Mutating a minibinder against a sigma-70 factor

The target was an RNA polymerase sigma-70 factor from Micromonosporaceae, a member of the protein family that directs bacterial RNA polymerase to promoters. The site was mostly helical. A leucine- and valine-rich surface received helix 1 of the 70-residue binder, while a surface mixing nonpolar patches with charged side chains received helices 2 and 4.

Target sequence: MTRAPDRVARQPAPQGAGVRDGVPRPDDHSFDAFYRAQSDRVYRALLLTLGDPYLAREAADEAMARACARWHTVGGLDNPGGWAYRVGLNWATSWWRKLRRERPLEPDWGVGTVPDPQVTVALDALRELPLPQRAVVVCRVLLDLSTAETAALLGLAEGTVKSRLARALAALRAVLSDQGEA

Starting binder: MSRLDRLLFLLFDYIDDASGRSARARPSFLDSAMRRYAPHNPEARALWERARAGDEDAFSAFLRFIRRRR

Backbone model:
């Protein structure tokens, strides 16, 4: 009962990393590797965008579960982490999720993911911005995505990404000046 | 260095530090996937319990179970 079904019987070719020469079934390792490499990054990007650690945990978990279930498609994308971020953001802001949030059924799965106090202070500054501005800052500056990549991910025109980023940074500077009072 | 530059650097480091591999699956992810994709399946539940306890082979088997059911 403790033996994983296919793991031992499906030993891949040794050291086939990065090779696409028709070796069957690298996909299972690929989602596992993706989850381990990217799940916390997706959560942190969602936290900085959404401003609520419980909502961000829910969104990240939903996005990663959907990525797992659809890995045959998602694993082939240039940026599966960006896909997961978009899915989590859309889930968290959707009308249907908003209706379900009024009655949460499983409270303990959103616990214990609040960041260090230093990051919490910086998060508070981000929270002063409207969500669409936070999303552009997160994508462009913190995830280091290009204007074109950010536009595609968020469903915006590139000109909108550029103008929104400029306004977001100006607003953030203003928030930091007010908080400092120096 | 401006306050904005310091804030953005701190947040960049916060996100970037998360790029390493996690040693274990998070219980909240496992609970979400179980609830959404296999809420009444005894085989999935057995794998889920072991994965929540840190069994890496069970975690991988649980992920394959979720994929196969789709």
């Amino acid at each position: 009962m403790t033996r994983a079904p296919d793991r031992v019987a499906r030993q891949p070719a040794p050291q086939g990393a990065g090779v696409r020469d028709g070796v069957p079934r690298p996909d299972d390792h690929s989602f596992d590797a993706f989850y381990r490499a990217q799940s916390d990054r997706v959560y942190r990007a969602l936290l900085l965008t959404l401003g609520d650690p419980y909502l961000a945990r829910e969104a990240a978990d939903e996005a990663m579960a959907r990525a797992c279930a659809r890995w045959h498609t998602v694993g082939g994308l240039d940026n599966p982490g960006g896909w997961a971020y978009r899915v989590g953001l859309n889930w968290a802001t959707s009308w249907w999720r908003k209706l379900r949030r009024e009655r949460p059924l499983e409270p303990d799965w959103g616990v214990g993911t609040v960041p260090d106090p230093q990051v919490t202070v910086a998060l508070d500054a981000l929270r002063e911005l409207p969500l669409p501005q936070r999303a552009v800052v997160v994508c462009r500056v913190l995830l280091d995505l290009s204007t074109a990549e950010t536009a595609a991910l968020l469903g915006l025109a590139e000109g909108t990404v550029k103008s929104r980023l400029a306004r977001a940074l100006a607003a953030l500077r203003a928030v930091l000046s007010d908080q400092g009072e120096a | 260095m401006s306050r904005l530059d310091r804030l953005l650097f701190l947040l960049f480091d916060y996100i970037d530090d998360a790029s390493g591999r996690s040693a274990r699956a998070r219980p909240s992810f496992l609970d979400s996937a179980m609830r959404r994709y296999a809420p009444h399946n005894p085989e999935a539940r057995a794998l889920w319990e072991r994965a929540r306890a840190g069994d890496e082979d069970a975690f991988s088997a649980f992920l394959r179970f979720i994929r196969r059911r789709r």

All structures and binding effects described here, however plausible, were computed rather than measured. Each mutant was compared with its parent sequence, the best design up to that point.

1. R64Y with R70L was worth a look, because it impaired predicted binding. Binder Tyr64 kept the arginine's contact with target Asp28 and added target Arg25, while binder Leu70 still lay against target Ala69. Binder Leu10 lost target Val119, but these small changes did not clearly explain the decline. The parent sequence was kept.

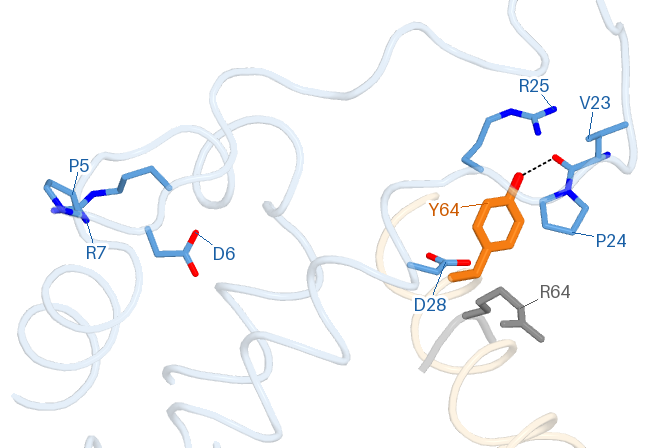
R64Y, with the old side chain in gray, the new one in orange, and target residues including Arg25 and Asp28 in blue. Only one of the repeated predictions is pictured each time, with dashes for its possible hydrogen bonds; a bond that most other predictions lack is treated as absent in the text.

2. Here is what R3E with Y14I did to this binder: it lowered predicted affinity. Binder Arg3 had rested on target Leu176 and Gly180, whereas Glu3 only grazed Leu176. Binder Tyr14 had made a backbone hydrogen bond to target Arg44 and touched target Leu47, Leu48, Pro115 and Val119; Ile14 kept only Val119, and the pose shifted. Reduced packing was a plausible cause, though neither mutation was tested alone. Both were dropped.

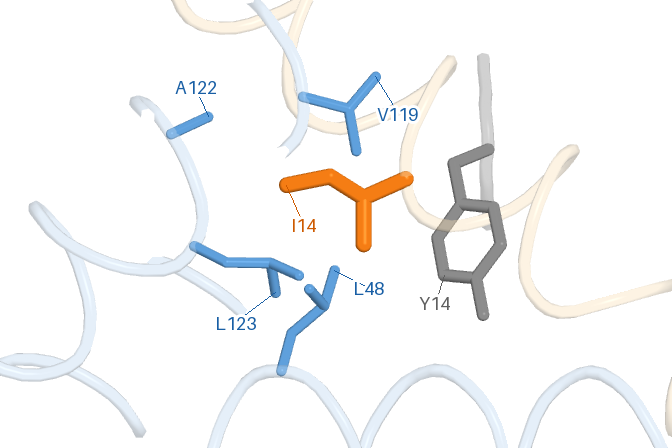
Y14I near target Leu48, Val119, Ala122 and Leu123, with the old binder laid onto the new pose.

3. With R21D and E56I, the modelled association seemed to deteriorate sharply. Binder Glu56 had formed a salt bridge with target Arg36, which isoleucine could not replace. Binder Arg21 had only brushed that arginine, and Asp21 made no lasting contact. Losing the charge pair probably mattered, despite a new one between binder Arg26 and target Asp40. The parent sequence stood.

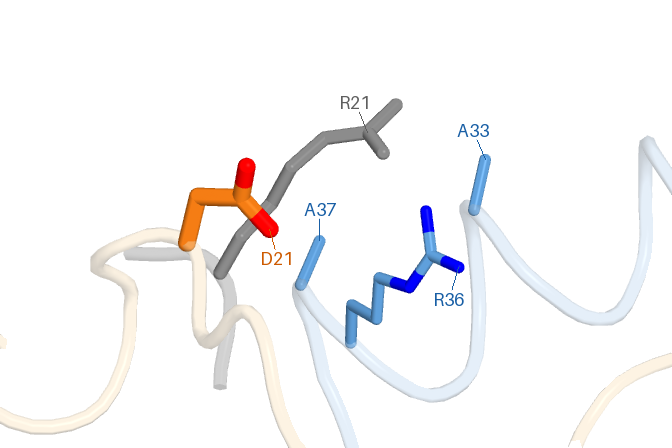
R21D beside target Ala33, Arg36 and Ala37.

4. What the S28K, F29I mutant did to predicted binding, relative to the parent sequence, was reduce it greatly. Binder Ser28 had hydrogen-bonded to target Asp61, and binder Phe29 had nestled against target Tyr35, Met64 and Ala65. The mutant could not be placed reliably and was discarded. A long lysine may have fitted poorly in the serine's space, or isoleucine may have failed to replace the flat ring.

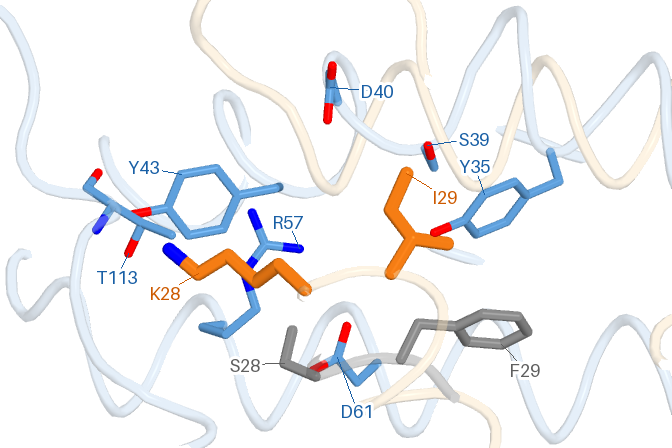
S28K and F29I laid onto the earlier design's pose, near target Tyr35, Arg57 and Asp61.

5. When F29V and R36V were introduced, expected affinity fell steeply. No dependable model of the complex emerged. The pair removed both the ring of binder Phe29 and the salt bridge from binder Arg36 to target Glu62. Small, uncharged valine could supply neither, so either loss might have been responsible. Neither mutation was retained.

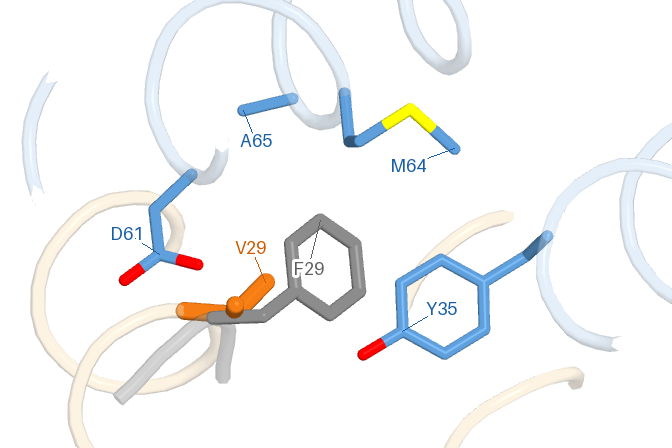
F29V laid onto the earlier design's pose, among target Tyr35, Asp61, Met64 and Ala65.

6. Within the binder, the F29V and R35M changes greatly decreased computed affinity. Binder Val29 touched target Tyr35 and Asp61 but did not reach Met64 or Ala65. Binder Arg35 had merely skimmed target Glu106 and Trp109, and Met35 had no stable partner. The missing phenylalanine ring therefore seemed the likelier cause. The parent sequence was unchanged.

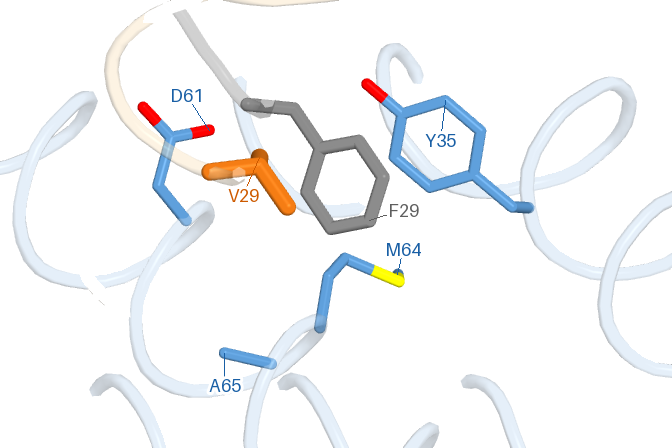
F29V with target Tyr35, Asp61, Met64 and Ala65.

7. A61V with R64M was worth a look, because it hardly moved predicted binding. Binder position 61 made no consistent contact with either side chain, and Met64 gave up target Asp28. Elsewhere, some packing was lost, while binder Arg3 and Asp17 gained salt bridges to target Glu181 and Arg44, respectively. The contact at position 64 was apparently dispensable or compensated. The pair was not adopted.

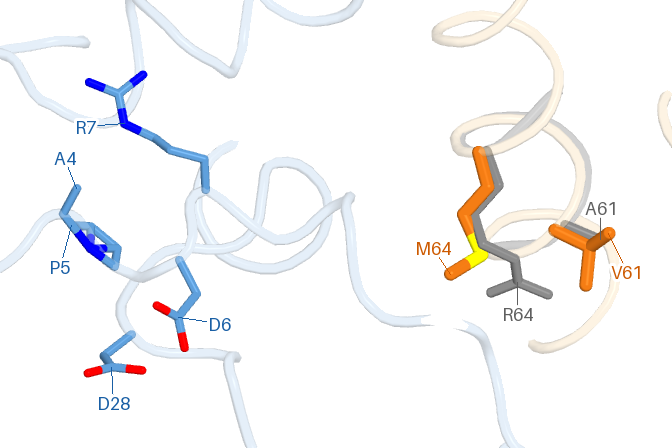
A61V and R64M with target residues including Asp6, Arg7 and Asp28.

8. Here is what Y14D with S19A did: it kept predicted affinity about the same. Binder Asp14 retained only target Pro115 from the tyrosine's contacts, and position 19 had no steady partner before or after. The pose shifted, bringing binder Leu11 onto target Val119 and Leu123, and binder Phe12 onto target Leu48. These hydrophobic neighbours may have made up for the missing ring. The parent sequence remained.

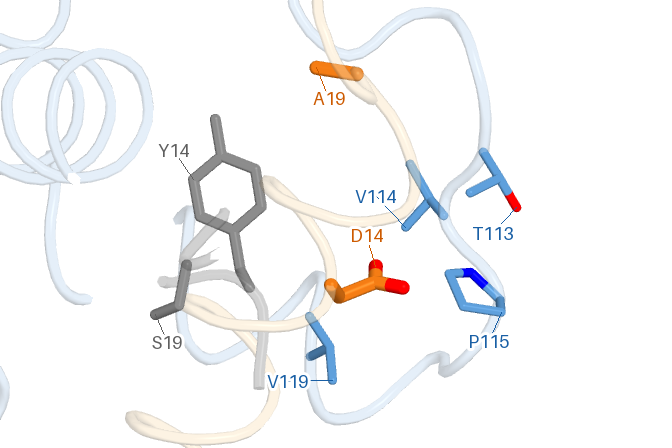
Y14D and S19A with target Thr113, Val114, Pro115 and Val119, the old binder laid onto the new pose.

9. With I15D and R35Y, the modelled association seemed to weaken. Binder Ile15 had sat among target Arg41, Arg44, Ala45, Leu48, Leu142 and Leu143. In a shifted pose, Asp15 scarcely reached Arg44, while binder Tyr35 lost the arginine's glancing contacts. Burying a carboxylate costs favorable interactions with water, so position 15 probably needed a nonpolar side chain despite the nearby arginines. The mutant was set aside.

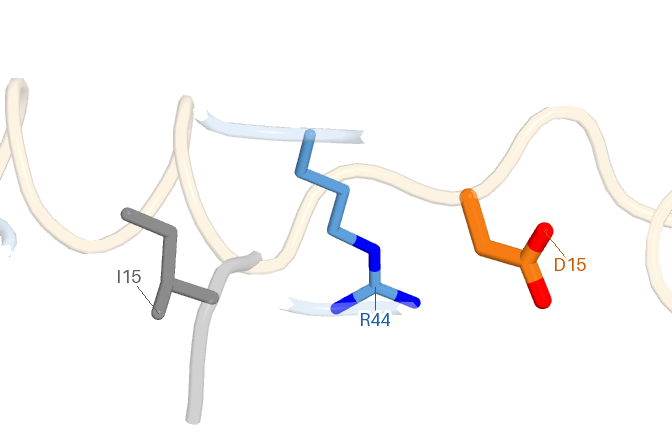
I15D beside target Arg44, with the old binder laid onto the new pose.

10. What the D5R, F59W mutant did to predicted binding was improve it. Binder Trp59 preserved the phenylalanine's packing against target Asp32 and Tyr35 and added a hydrogen bond to Asp32; unlike phenylalanine, tryptophan has a ring NH to donate. Binder Arg5 lightly touched target Val141, where Asp5 had had no regular contact. The pose also shifted: binder Phe9 gained target Leu142 and binder Leu11 gained target Leu123, while some other helix 1 contacts lapsed. The hydrogen bond was an attractive explanation, but its effect was not isolated. This mutant became the parent sequence.

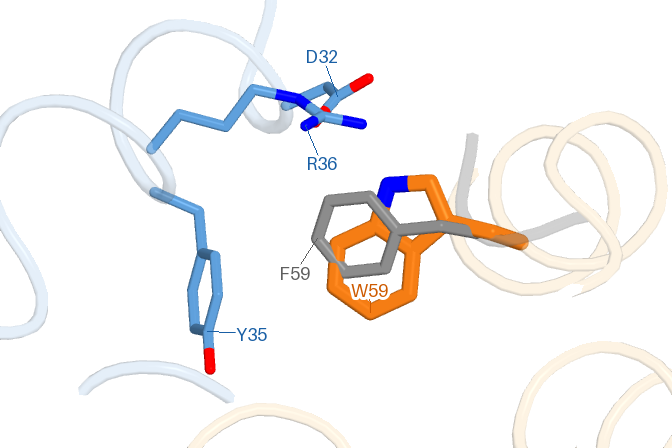
F59W with target Asp32, Tyr35 and Arg36.

11. When F9Y and R70N were introduced, expected affinity stayed roughly put. Binder Phe9 had lain against target Val141 and Leu142, whereas Tyr9 hydrogen-bonded to the Val141 backbone. Binder Asn70 touched target Ala69, which the arginine no longer did in this parent sequence. Trading packing for a polar contact may have come out even. Neither mutation was carried forward.

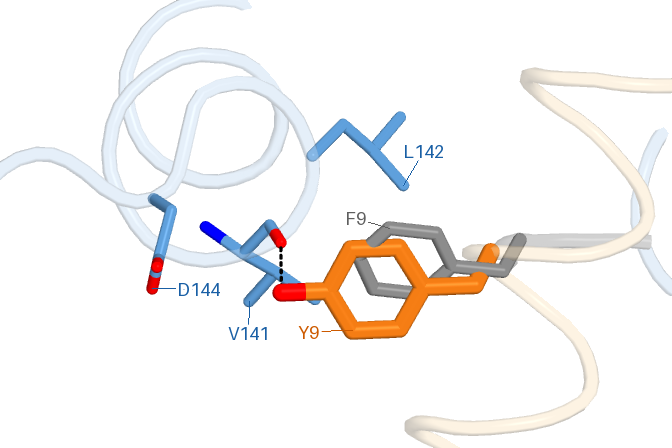
F9Y with target Val141, Leu142 and Asp144.

12. Within the binder, the A25L and F29P changes severely decreased predicted affinity. The backbone of binder Ala25 had hydrogen-bonded to target Tyr35, and binder Phe29 had covered target Phe31, Tyr35, Met64 and Ala65. The mutant's placement was uncertain. Proline removed the aromatic ring and could have distorted helix 2, while leucine may have crowded the interface. Both were rejected.

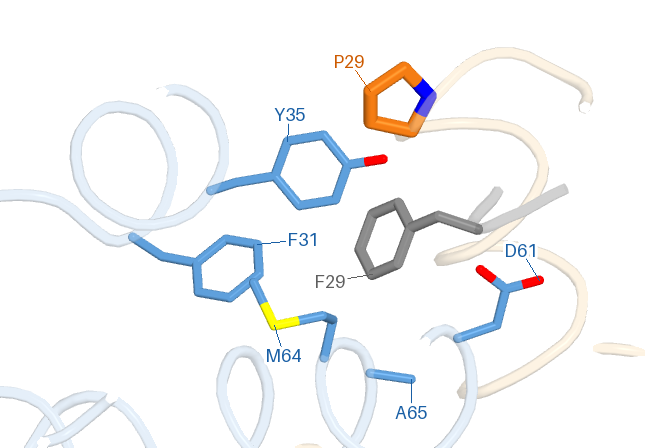
F29P laid onto the earlier design's pose, near target Phe31, Tyr35, Met64 and Ala65.

13. L11W with R36F was worth a look, because it strongly impaired computed binding. Binder Trp11 kept target Leu48 and Leu123, exchanging Ala122 for Leu47 and Val119. Binder Phe36 made only faint contact with target Glu62, where the arginine had formed a salt bridge. That loss may have outweighed any relief of repulsion from target Arg66, although the bulky tryptophan could also have contributed. The parent sequence was kept.

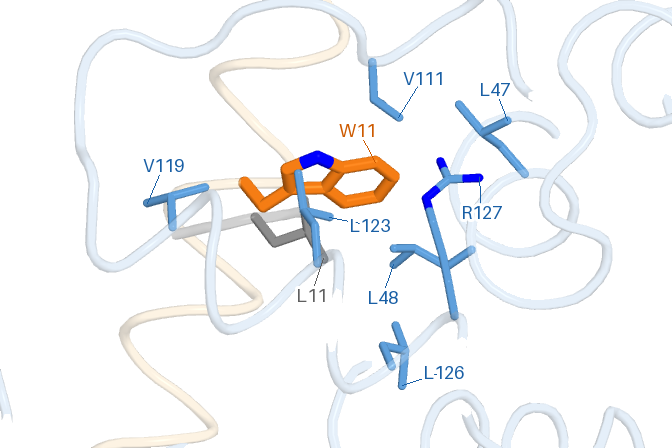
L11W among target residues including Leu47, Leu48, Val119 and Leu123.

14. Here is what L4Y with A25L did: it lowered predicted affinity by a wide margin. Binder Tyr4 stayed on target Leu169 and Leu176 but traded Leu172 for Arg173. Binder Leu25 lost the backbone hydrogen bond to target Tyr35, and binder Phe12 lost its own to target Arg44. Both mutants containing A25L fared badly, suggesting that position 25 needed a small residue, though neither isolated it. The pair was dropped.

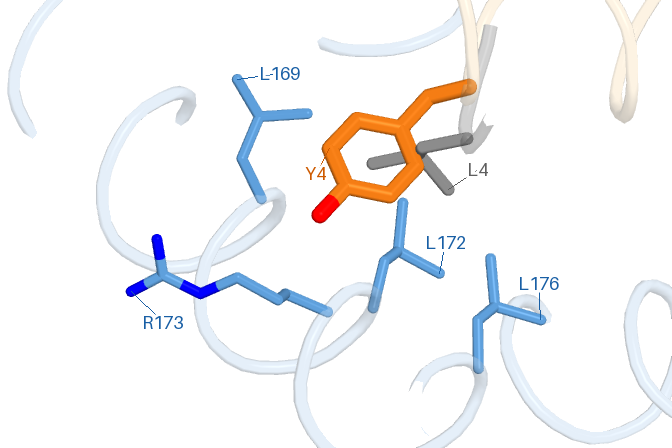
L4Y with target Leu169, Leu172, Arg173 and Leu176.

15. With Y14E and S32R, the modelled association seemed to improve. Binder Ser32 had touched only target Asp61; Arg32 kept that contact and formed salt bridges with target Glu58 and Glu62. Binder Glu14 gave up the tyrosine's packing and its hydrogen bond to the target Thr113 backbone, merely grazing target Val114 and Val119. A long, positive side chain reaching an acidic patch was the likelier source of the gain, although the mutations were tested only together. Both were kept.

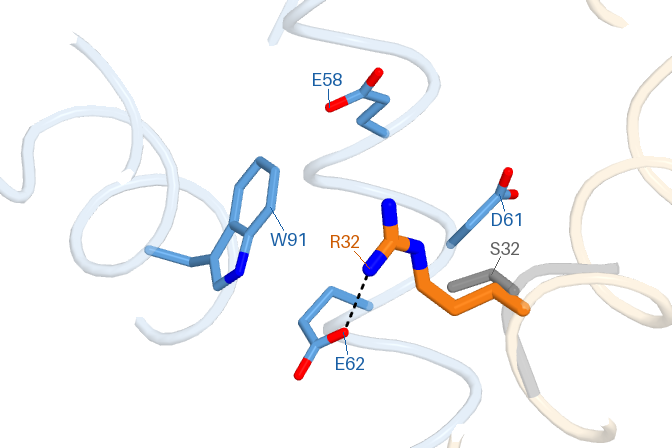
S32R with target Glu58, Asp61, Glu62 and Trp91.

The best design was mutant 15, which carried D5R, Y14E, S32R and F59W. Its interface was modelled with confidence, and it was predicted to bind far better than the starting binder.

Final binder: MSRLRRLLFLLFDEIDDASGRSARARPSFLDRAMRRYAPHNPEARALWERARAGDEDAWSAFLRFIRRRR

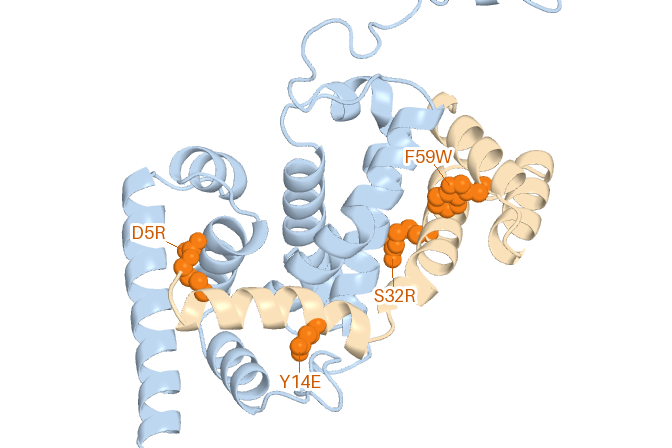
The final complex, with the target in pale blue, the binder in pale orange, and side chains differing from the start as orange spheres.

On helix 1, the predictions favored a nonpolar face, with binder Leu4, Leu11, Phe12 and Ile15 against the target's leucine-rich surface. Position 14 tolerated acidic replacements. On helix 2, they favored small residues at 25 and 28, phenylalanine at 29 against target Tyr35, Met64 and Ala65, and arginines at 32 and 36 facing the acidic patch around target Glu62. On helix 4, they favored glutamate at 56 opposite target Arg36 and tryptophan at 59 beside target Asp32.

The predictions argued against replacing binder Phe29, enlarging positions 25 or 28, placing an acid at 15, or removing the charges at 36 and 56. Large aromatics at 4 and 11 were also suspect. Because every mutant carried two mutations, each of these preferences remained an inference.